Scientist: A lone tryptophan stands out among the many acidic residues at this site on iron-regulated protein A (irpA). The target sequence is: LITNQTIQGFVDQVVVPSYVSVAAGATQLEQALQTYQQAPTAANLEAARQAWRVARDRWEQTECFAFGPADSEGFDGAMDTWPIDRQGLKTAAAQPVEQREDSRKGFHAIEELLFAATEPTLSDRQHLVILATDLTKQAQGLVTRWQQASDQPAYRSVLLSAGSTDSAYPTLNAAGTEIVQGLVDSLSEVASEKIGGPLETQEPDRFESFVSRNTLSDLRNNWTGAWNVYRGQRSDGVAAGSLQQRLQQQHPVIAQQLDQQFATARQALWAIPEPIETNLASPRGKVAVLTAQTAIAAVSDTLERQVLPLVQ

The starting binder is a nanobody, numbered sequentially along its chain: EVQLVESGGGLVQPGGSLRLSCAASGFTFDNYAMGWFRQAPGQEREFVALIRRSGGSKDYSDSAKGRFTISRDNAKNTVYLQMNSLKPEDTGVYFCAAKRGFMYYPEPASYDYWGQGTQVTVSS

This is the structural model for those sequences.
Amino acid sequence: LITNQTIQGFVDQVVVPSYVSVAAGATQLEQALQTYQQAPTAANLEAARQAWRVARDRWEQTECFAFGPADSEGFDGAMDTWPIDRQGLKTAAAQPVEQREDSRKGFHAIEELLFAATEPTLSDRQHLVILATDLTKQAQGLVTRWQQASDQPAYRSVLLSAGSTDSAYPTLNAAGTEIVQGLVDSLSEVASEKIGGPLETQEPDRFESFVSRNTLSDLRNNWTGAWNVYRGQRSDGVAAGSLQQRLQQQHPVIAQQLDQQFATARQALWAIPEPIETNLASPRGKVAVLTAQTAIAAVSDTLERQVLPLVQ
Amino acid sequence: EVQLVESGGGLVQPGGSLRLSCAASGFTFDNYAMGWFRQAPGQEREFVALIRRSGGSKDYSDSAKGRFTISRDNAKNTVYLQMNSLKPEDTGVYFCAAKRGFMYYPEPASYDYWGQGTQVTVSS
């Protein structure tokens, strides 16, 4: 099922461009926050808030490949820890950002200072620049770890050498297992935790991006990231050698089921009334959220029960 | 059958150290984040520490920071908690827990599997 072309497409058409896009978004957020600090107008605040949403969109498309350096070298923790330590964040001014716990930095720390009040204070604006500079450093560091060798090989090279005796992936199927497991885990987490937690407790502040009302966008981007991995590219169409194409060729019934389940999940996610955080309480909103939860779980279940065995 | 088996608890004097171990079986350990929680009598389980799947990122409660270290050995399917500078308020039953996926939540409800616990008693 998994070929060298499958792995190369995954890395070069999806993963690396996605992390490059995140780093570009983090840089633009940093610049917008510098501008806002220098000229704290309503227009500059809105521009900074929009830059955060753009960077967040790009980041949320990378969740299903958060294995490797993102996990083992602490990039995901530094960039995306939630919940944050709200009280500790407010009093962290004397603490260098590189020495802070993950709960006092990253996307959600920036979200708190940028969105929780009608207008950030002077101290908040200074703090936001510090946090965004660190976010940019982490995002660029993650790009570097995938693309450039240093005291460790570039992670691109680790994946592309799958099947060699020196690779962390002793077979092509080992790399394929990691790719498919990433899809399963990301989509299962969306259904069971990101949607399931707030739905079960009926507590809207359990939505990950409650402060900015950005949770529905996060979920839609999680779906988009998984869809891109499945198709082997970020643009429309089906990439040659992609997981989708290989399944169409070798297991066409499974491929047809997955294609339909992804489409059903997309339709259900995009039908949820915005913002998800305030619509959870209404009967119509609850039905829409439950429908999306069920549809996303179905994708993850098919990947786990029918696709994962094929790469093992 | 999923099993999480804690060991290494016991009685220790204030200022002492203990190392807890949790041996896991019945699931793909490498796909799970691992956590330690504790429960004093009459109290709810409280978060102590968690460690991501590959061990690259860790998080601690305020009471554990600087004194406790979580680690994991994926080749041995084992997670550890090194507890130094123990205080009487650290007394309780310590539970190992496993959470599938990329999740880093310190809440007990998020965890899929639990051990039976091991008693830690800190008293002079």
């Amino acid at each position: 099922l998994i070929t060298n072309q499958t792995i190369q497409g995954f890395v070069d058409q999806v993963v690396v461009p996605s992390y490059v896009s995140v780093a570009a978004g983090a840089t633009q957020l940093e610049q917008a926050l510098q501008t806002y600090q220098q000229a704290p107008t309503a227009a500059n605040l809105e521009a900074a808030r929009q830059a955060w949403r753009v960077a967040r969109d790009r980041w949320e498309q990378t969740e299903c490949f958060a294995f490797g350096p993102a996990d083992s070298e602490g990039f995901d923790g530094a960039m995306d820890t939630w919940p944050i330590d709200r009280q500790g964040l407010k009093t962290a001014a004397a603490q260098p950002v590189e020495q802070r716990e993950d709960s006092r930095k990253g996307f959600h720390a920036i979200e708190e200072l940028l969105f929780a009040a009608t207008e950030p204070t002077l101290s908040d604006r200074q703090h936001l620049v510090i946090l965004a500079t660190d976010l940019t450093k982490q995002a660029q560091g993650l790009v570097t770890r995938w693309q450039q060798a240093s005291d460790q090989p570039a992670y691109r090279s680790v994946l592309l050498s799958a099947g060699s005796t020196d690779s962390a992936y002793p077979t092509l199927n080992a790399a394929g297992t990691e790719i498919v497991q990433g899809l399963v885990d990301s989509l299962s987490e969306v259904a069971s935790e990101k949607i399931g937690g707030p739905l079960e407790t009926q507590e809207p502040d359990r939505f990950e991006s409650f402060v900015s009302r950005n949770t529905l966008s996060d979920l839609r981007n999680n779906w988009t990231g998984a869809w891109n991995v499945y198709r082997g590219q970020r643009s429309d169409g089906v990439a040659a050698g992609s997981l989708q194409q290989r399944l169409q060729q070798q297991h066409p019934v499974i491929a047809q089921q997955l294609d339909q389940q992804f489409a059903t999940a997309r339709q259900a996610l995009w039908a949820i009334p915005e913002p998800i955080e305030t619509n959870l309480a209404s009967p119509r909103g609850k039905v829409a959220v439950l429908t999306a939860q069920t549809a996303i779980a179905a994708v993850s279940d098919t990947l786990e029960r029918q696709v994962l065995p094929l790469v093992q | 059958e999923v099993q999480l088996v804690e060991s290494g608890g016991g009685l220790v004097q204030p200022g002492g150290s203990l190392r807890l171990s949790c041996a896991a079986s019945g699931f793909t350990f490498d796909n799970y984040a691992m956590g330690w929680f504790r429960q004093a009598p009459g109290q709810e389980r409280e978060f102590v520490a968690l460690i991501r799947r590959s061990g690259g990122s860790k998080d601690y409660s305020d009471s554990a920071k600087g004194r406790f270290t979580i680690s994991r050995d994926n080749a041995k399917n084992t997670v550890y908690l090194q507890m130094n500078s123990l205080k009487p308020e650290d007394t309780g039953v310590y539970f190992c827990a496993a959470k599938r996926g990329f999740m880093y939540y310190p809440e007990p409800a998020s965890y899929d599997y639990w051990g039976q616990g091991t008693q830690v008693t800190v008293s002079s």

Colleague: The structures and binding effects we discuss all come from computation, and none is an experimental result.

Scientist: Take E107M in CDR3. The binder's Glu107 lies against the target's Arg206 and forms a salt bridge with it. How does methionine do?

Colleague: It is predicted to bind worse, so the starting design stays. Its placement is too uncertain to describe new contacts, though losing the charge pair may contribute.

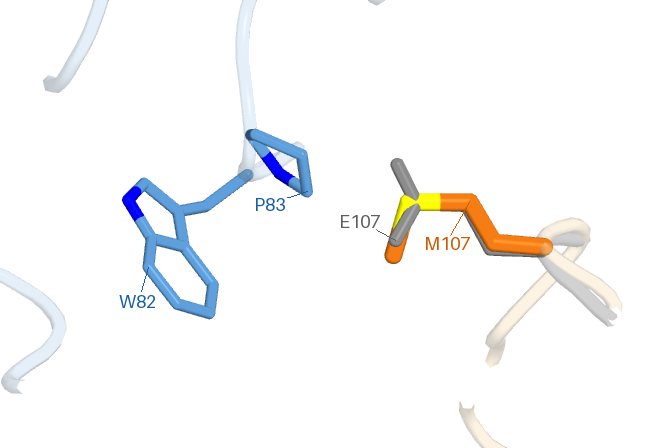
E107M near target Trp82 and Pro83, with the old binder overlaid on the new pose, the old side chain gray, the new one orange and target residues blue. The close-ups each come from a single predicted structure, whose polar contacts are dashed; some don't hold up in repeat predictions, and the text doesn't count them.

Scientist: And E107W, replacing that same partner of Arg206?

Colleague: That swap is expected to enhance affinity and is carried forward. Trp107 rests against the target's Trp82, Pro83 and Arg206, while binder Lys99 loses contact with target Glu193. The broad ring probably covers this patch well enough to outweigh the lost salt bridge.

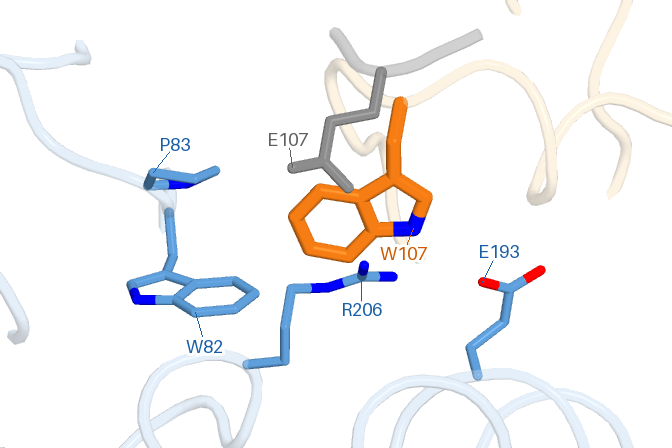
E107W with target Trp82, Pro83, Glu193 and Arg206.

Scientist: Met103 in CDR3 touches the target's Glu189 and Lys194, and its backbone hydrogen-bonds to Glu189. What does M103Q do?

Colleague: Predicted binding is about level with the best design so far, so methionine stays. Glutamine keeps those contacts and adds a hydrogen bond to target Glu208. Salt bridges lost elsewhere may offset that gain.

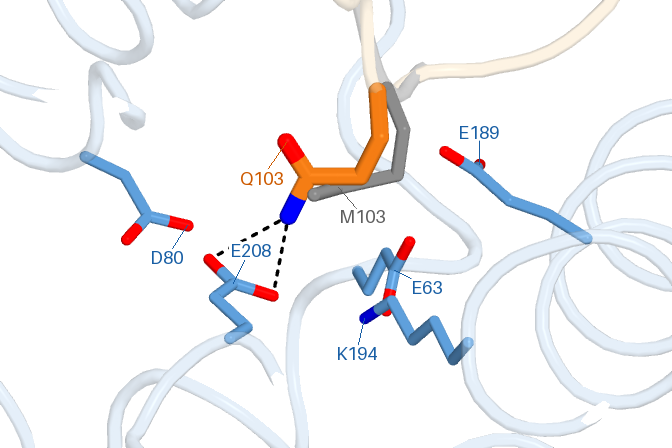
M103Q with target Glu63, Asp80, Glu189, Lys194 and Glu208.

Scientist: In CDR2, Ser54 hydrogen-bonds to the target's Asp71 and to the backbone of Ser72. What about S54Y?

Colleague: It is computed to be roughly neutral and isn't kept. Tyrosine lies against both residues without those hydrogen bonds, perhaps trading polar bonding for surface contact of similar worth.

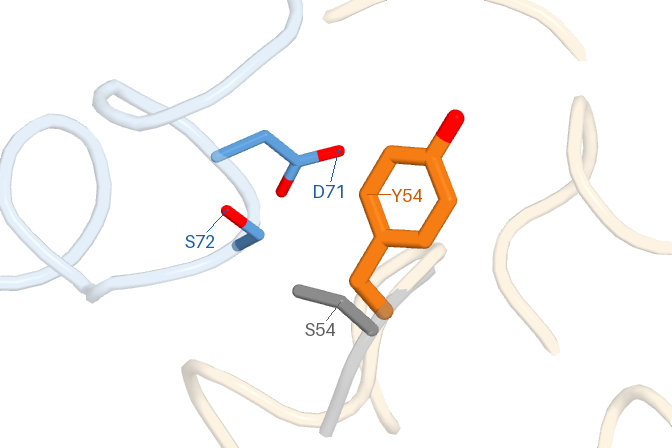
S54Y with target Asp71 and Ser72.

Scientist: Suppose S54R replaces that hydrogen-bonding serine instead.

Colleague: Expected affinity hardly moves, and Ser54 remains. Arginine still touches Ser72 and exchanges the hydrogen bonds for a salt bridge to target Glu178. The position seems to accept quite different ways of meeting the target.

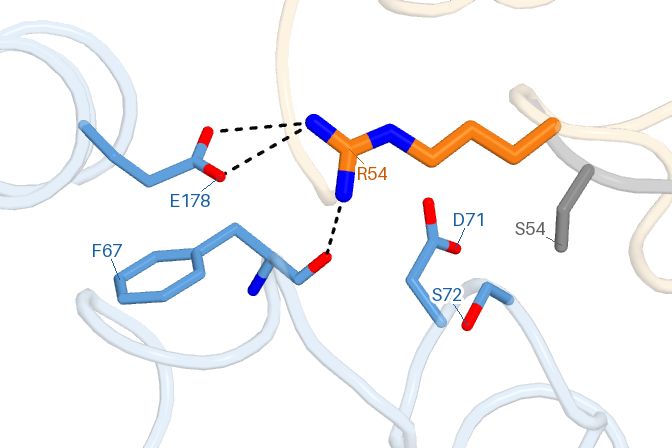
S54R with target Phe67, Asp71, Ser72 and Glu178.

Scientist: Back to the binder's Met103, beside target Glu189 and Lys194. How does M103K fare?

Colleague: It is predicted to bind slightly better, making this the best design so far. Lysine retains methionine's contacts, touches the target's Glu63, forms salt bridges with Asp80 and Glu208, and hydrogen-bonds to the Asp80 backbone. Since neutral glutamine makes little difference, the small gain plausibly comes from putting a positive charge among acids.

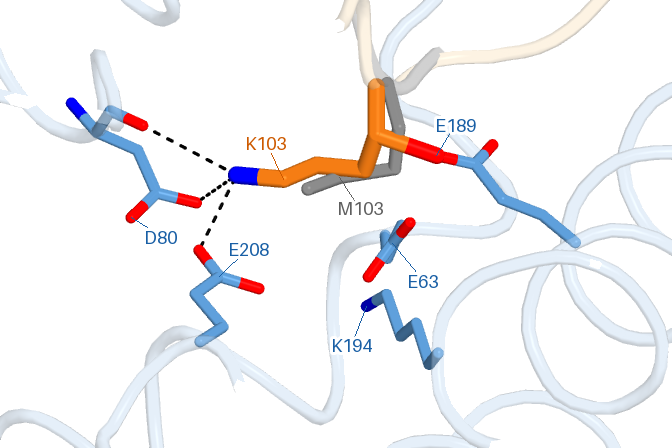
M103K with target Glu63, Asp80, Glu189, Lys194 and Glu208.

Scientist: Asn31 in CDR1 touches target Gln181 in the starting design, but has no consistent partner now. What happens with N31M?

Colleague: Predicted binding is essentially unchanged, so asparagine stays. Methionine reaches Gln181, but that contact apparently adds little.

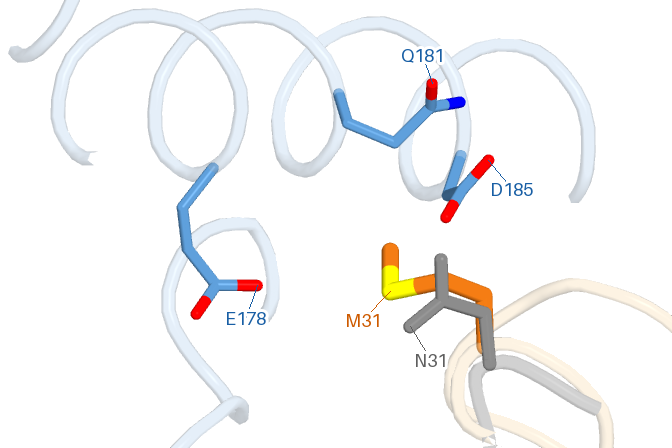
N31M with target Glu178, Gln181 and Asp185.

Scientist: Gly101 in CDR3 only grazes the target's Asp185 and Glu189. What does G101R bring?

Colleague: It is computed to be about neutral, and glycine is retained. Arginine forms salt bridges with target Glu63 and Glu189 and leans on Asp185. However, the binder shifts, and its Arg52 changes salt-bridge partners from target Asp76 to Asp102. The rearrangement may cancel what the new charge offers.

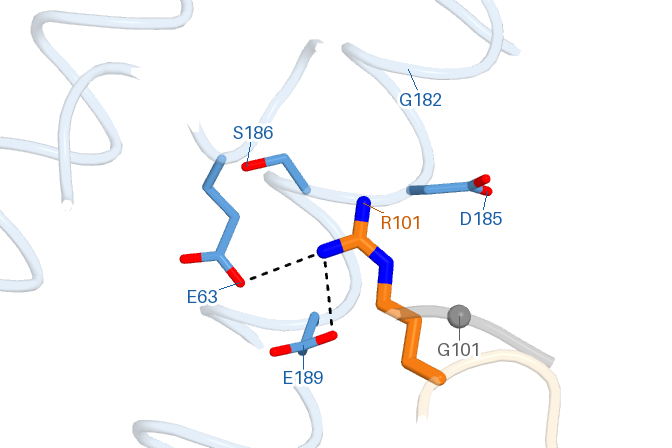
G101R with target Glu63, Asp185 and Glu189, with the old binder overlaid on the new pose.

Scientist: What about N31W, at the CDR1 asparagine that lacks a steady partner?

Colleague: This design is predicted to bind better and becomes the best so far. Trp31 spreads across the target's Thr177, Glu178 and Gln181, and binder Arg53 gains a salt bridge to Glu178. Engaging more of this helix than methionine does may explain the difference.

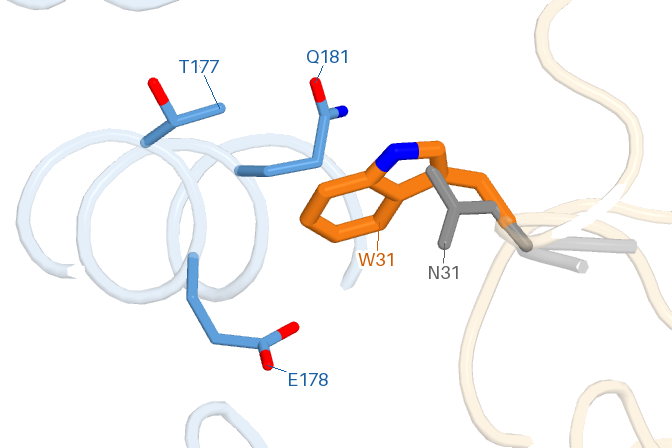
N31W with target Thr177, Glu178 and Gln181.

Scientist: The binder's Trp107 contacts target Trp82, Pro83 and Arg206. How does W107L compare?

Colleague: It is expected to reduce affinity sharply, so tryptophan stays. Leucine touches only Trp82. Taken with the methionine result, this suggests that hydrophobic character alone is insufficient and the patch favors a large, flat ring.

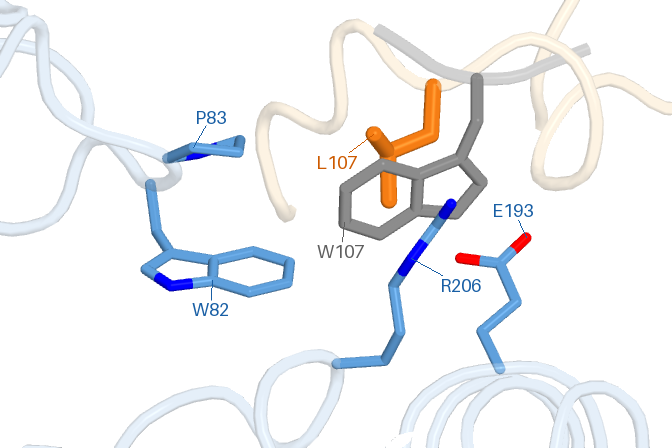
W107L with target Trp82, Pro83, Glu193 and Arg206.

Scientist: Arg52 in CDR2 has a salt bridge to target Asp76. What follows from R52S?

Colleague: The swap is computed to be strongly favorable and is carried forward. Ser52 hydrogen-bonds to target Asp71, while binder Lys103 now pairs with Asp76. Binder Ser110 also gains a hydrogen bond to target Glu193. Removing the bulky arginine may let the loops settle more comfortably, with lysine taking over its acidic partner.

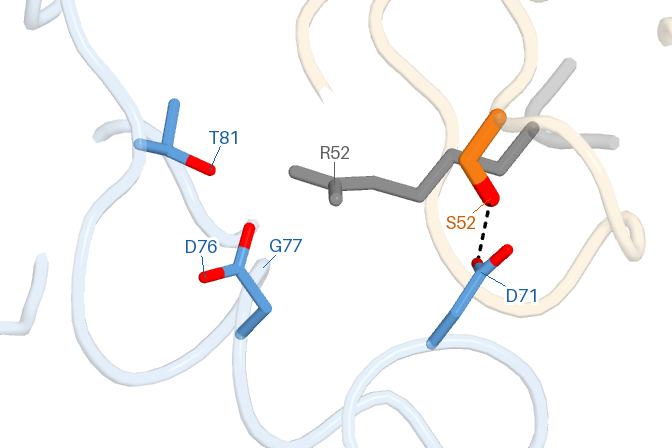
R52S with target Asp71, Asp76, Gly77 and Thr81.

Scientist: Arg100 in CDR3 forms salt bridges with the target's Asp185 and Glu304. And R100N?

Colleague: Little change in affinity is expected, and arginine stays. Asparagine only brushes target Gln181, Asp185 and Glu189. The binder's Arg53 switches from Glu178 to Asp185, and its Phe102 also meets Asp185, which may compensate.

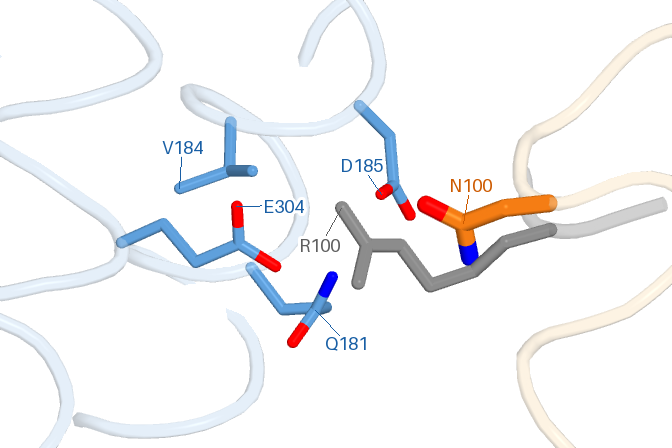
R100N with target Gln181, Val184, Asp185 and Glu304.

Scientist: How about W31K, where the binder's tryptophan covers target Thr177, Glu178 and Gln181?

Colleague: The two designs are predicted to bind about equally, so Trp31 remains. Lysine forms a salt bridge with Glu178, which may substitute for the ring's broader contact. Both residues reach Glu178, whereas methionine does not.

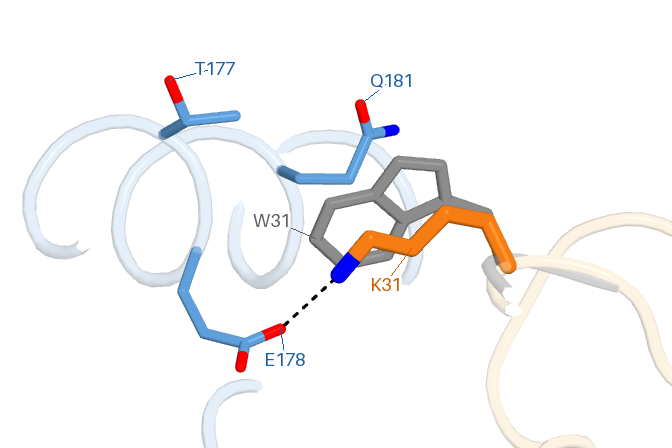
W31K with target Thr177, Glu178 and Gln181.

Scientist: Phe102 in CDR3 sits against the target's Cys64, Ala66, Phe67 and Gly182. What does F102R do?

Colleague: That design is predicted to bind far worse, and phenylalanine is kept. Arginine forms salt bridges with target Glu63 and Asp76, touches Ala66 and Asp71, and hydrogen-bonds to the Ala66 backbone. Yet it gives up most of the nonpolar patch, and binder Lys103 loses its pairing with Asp76. The likely cost is lost hydrophobic contact, plus competition between neighboring positive charges.

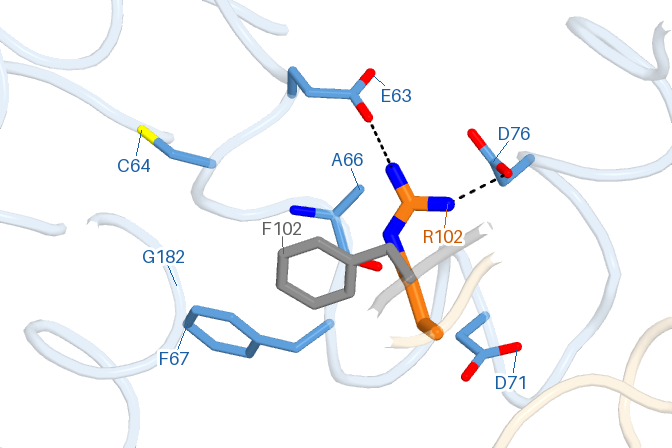
F102R with target Glu63, Cys64, Ala66, Phe67, Asp76 and Gly182.

Scientist: Which design ranks highest overall?

Colleague: The one combining N31W, R52S, M103K and E107W. It is predicted to bind far better than the start, with a confidently modelled interface. Its sequence is: EVQLVESGGGLVQPGGSLRLSCAASGFTFDWYAMGWFRQAPGQEREFVALISRSGGSKDYSDSAKGRFTISRDNAKNTVYLQMNSLKPEDTGVYFCAAKRGFKYYPWPASYDYWGQGTQVTVSS

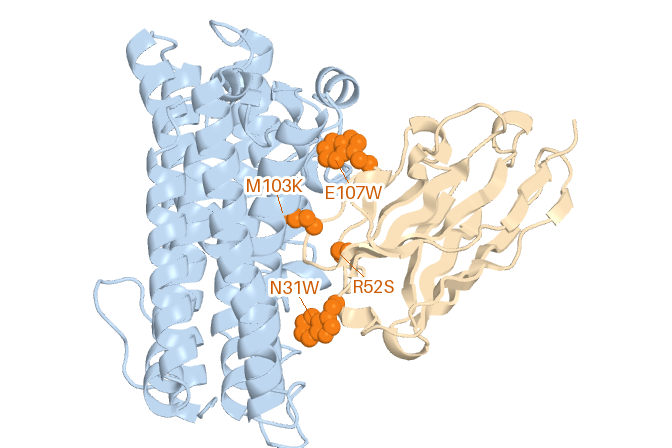
The whole final complex, with the target pale blue, the binder pale orange and the side chains that differ from the start as orange spheres.

Scientist: So what does this target want from a binder?

Colleague: The predictions favor aromatic anchors in CDR3: Phe102 on the target's nonpolar patch around Ala66 and Phe67, and Trp107 across its Trp82, Pro83 and Arg206. They strongly favor a small, polar serine over arginine at binder position 52, at least alongside Lys103, whose own benefit among the target's acids is slight. At binder position 31, they favor a side chain that reaches target Glu178, either tryptophan or lysine.

Binder positions 54, 100 and 101 tolerate the swaps tried, with no predicted gain. The predictions argue against replacing the anchor rings with an aliphatic side chain at 107 or arginine at 102, and against adding positive charge merely because the site is acidic. A new salt bridge has to be weighed against the contacts it displaces.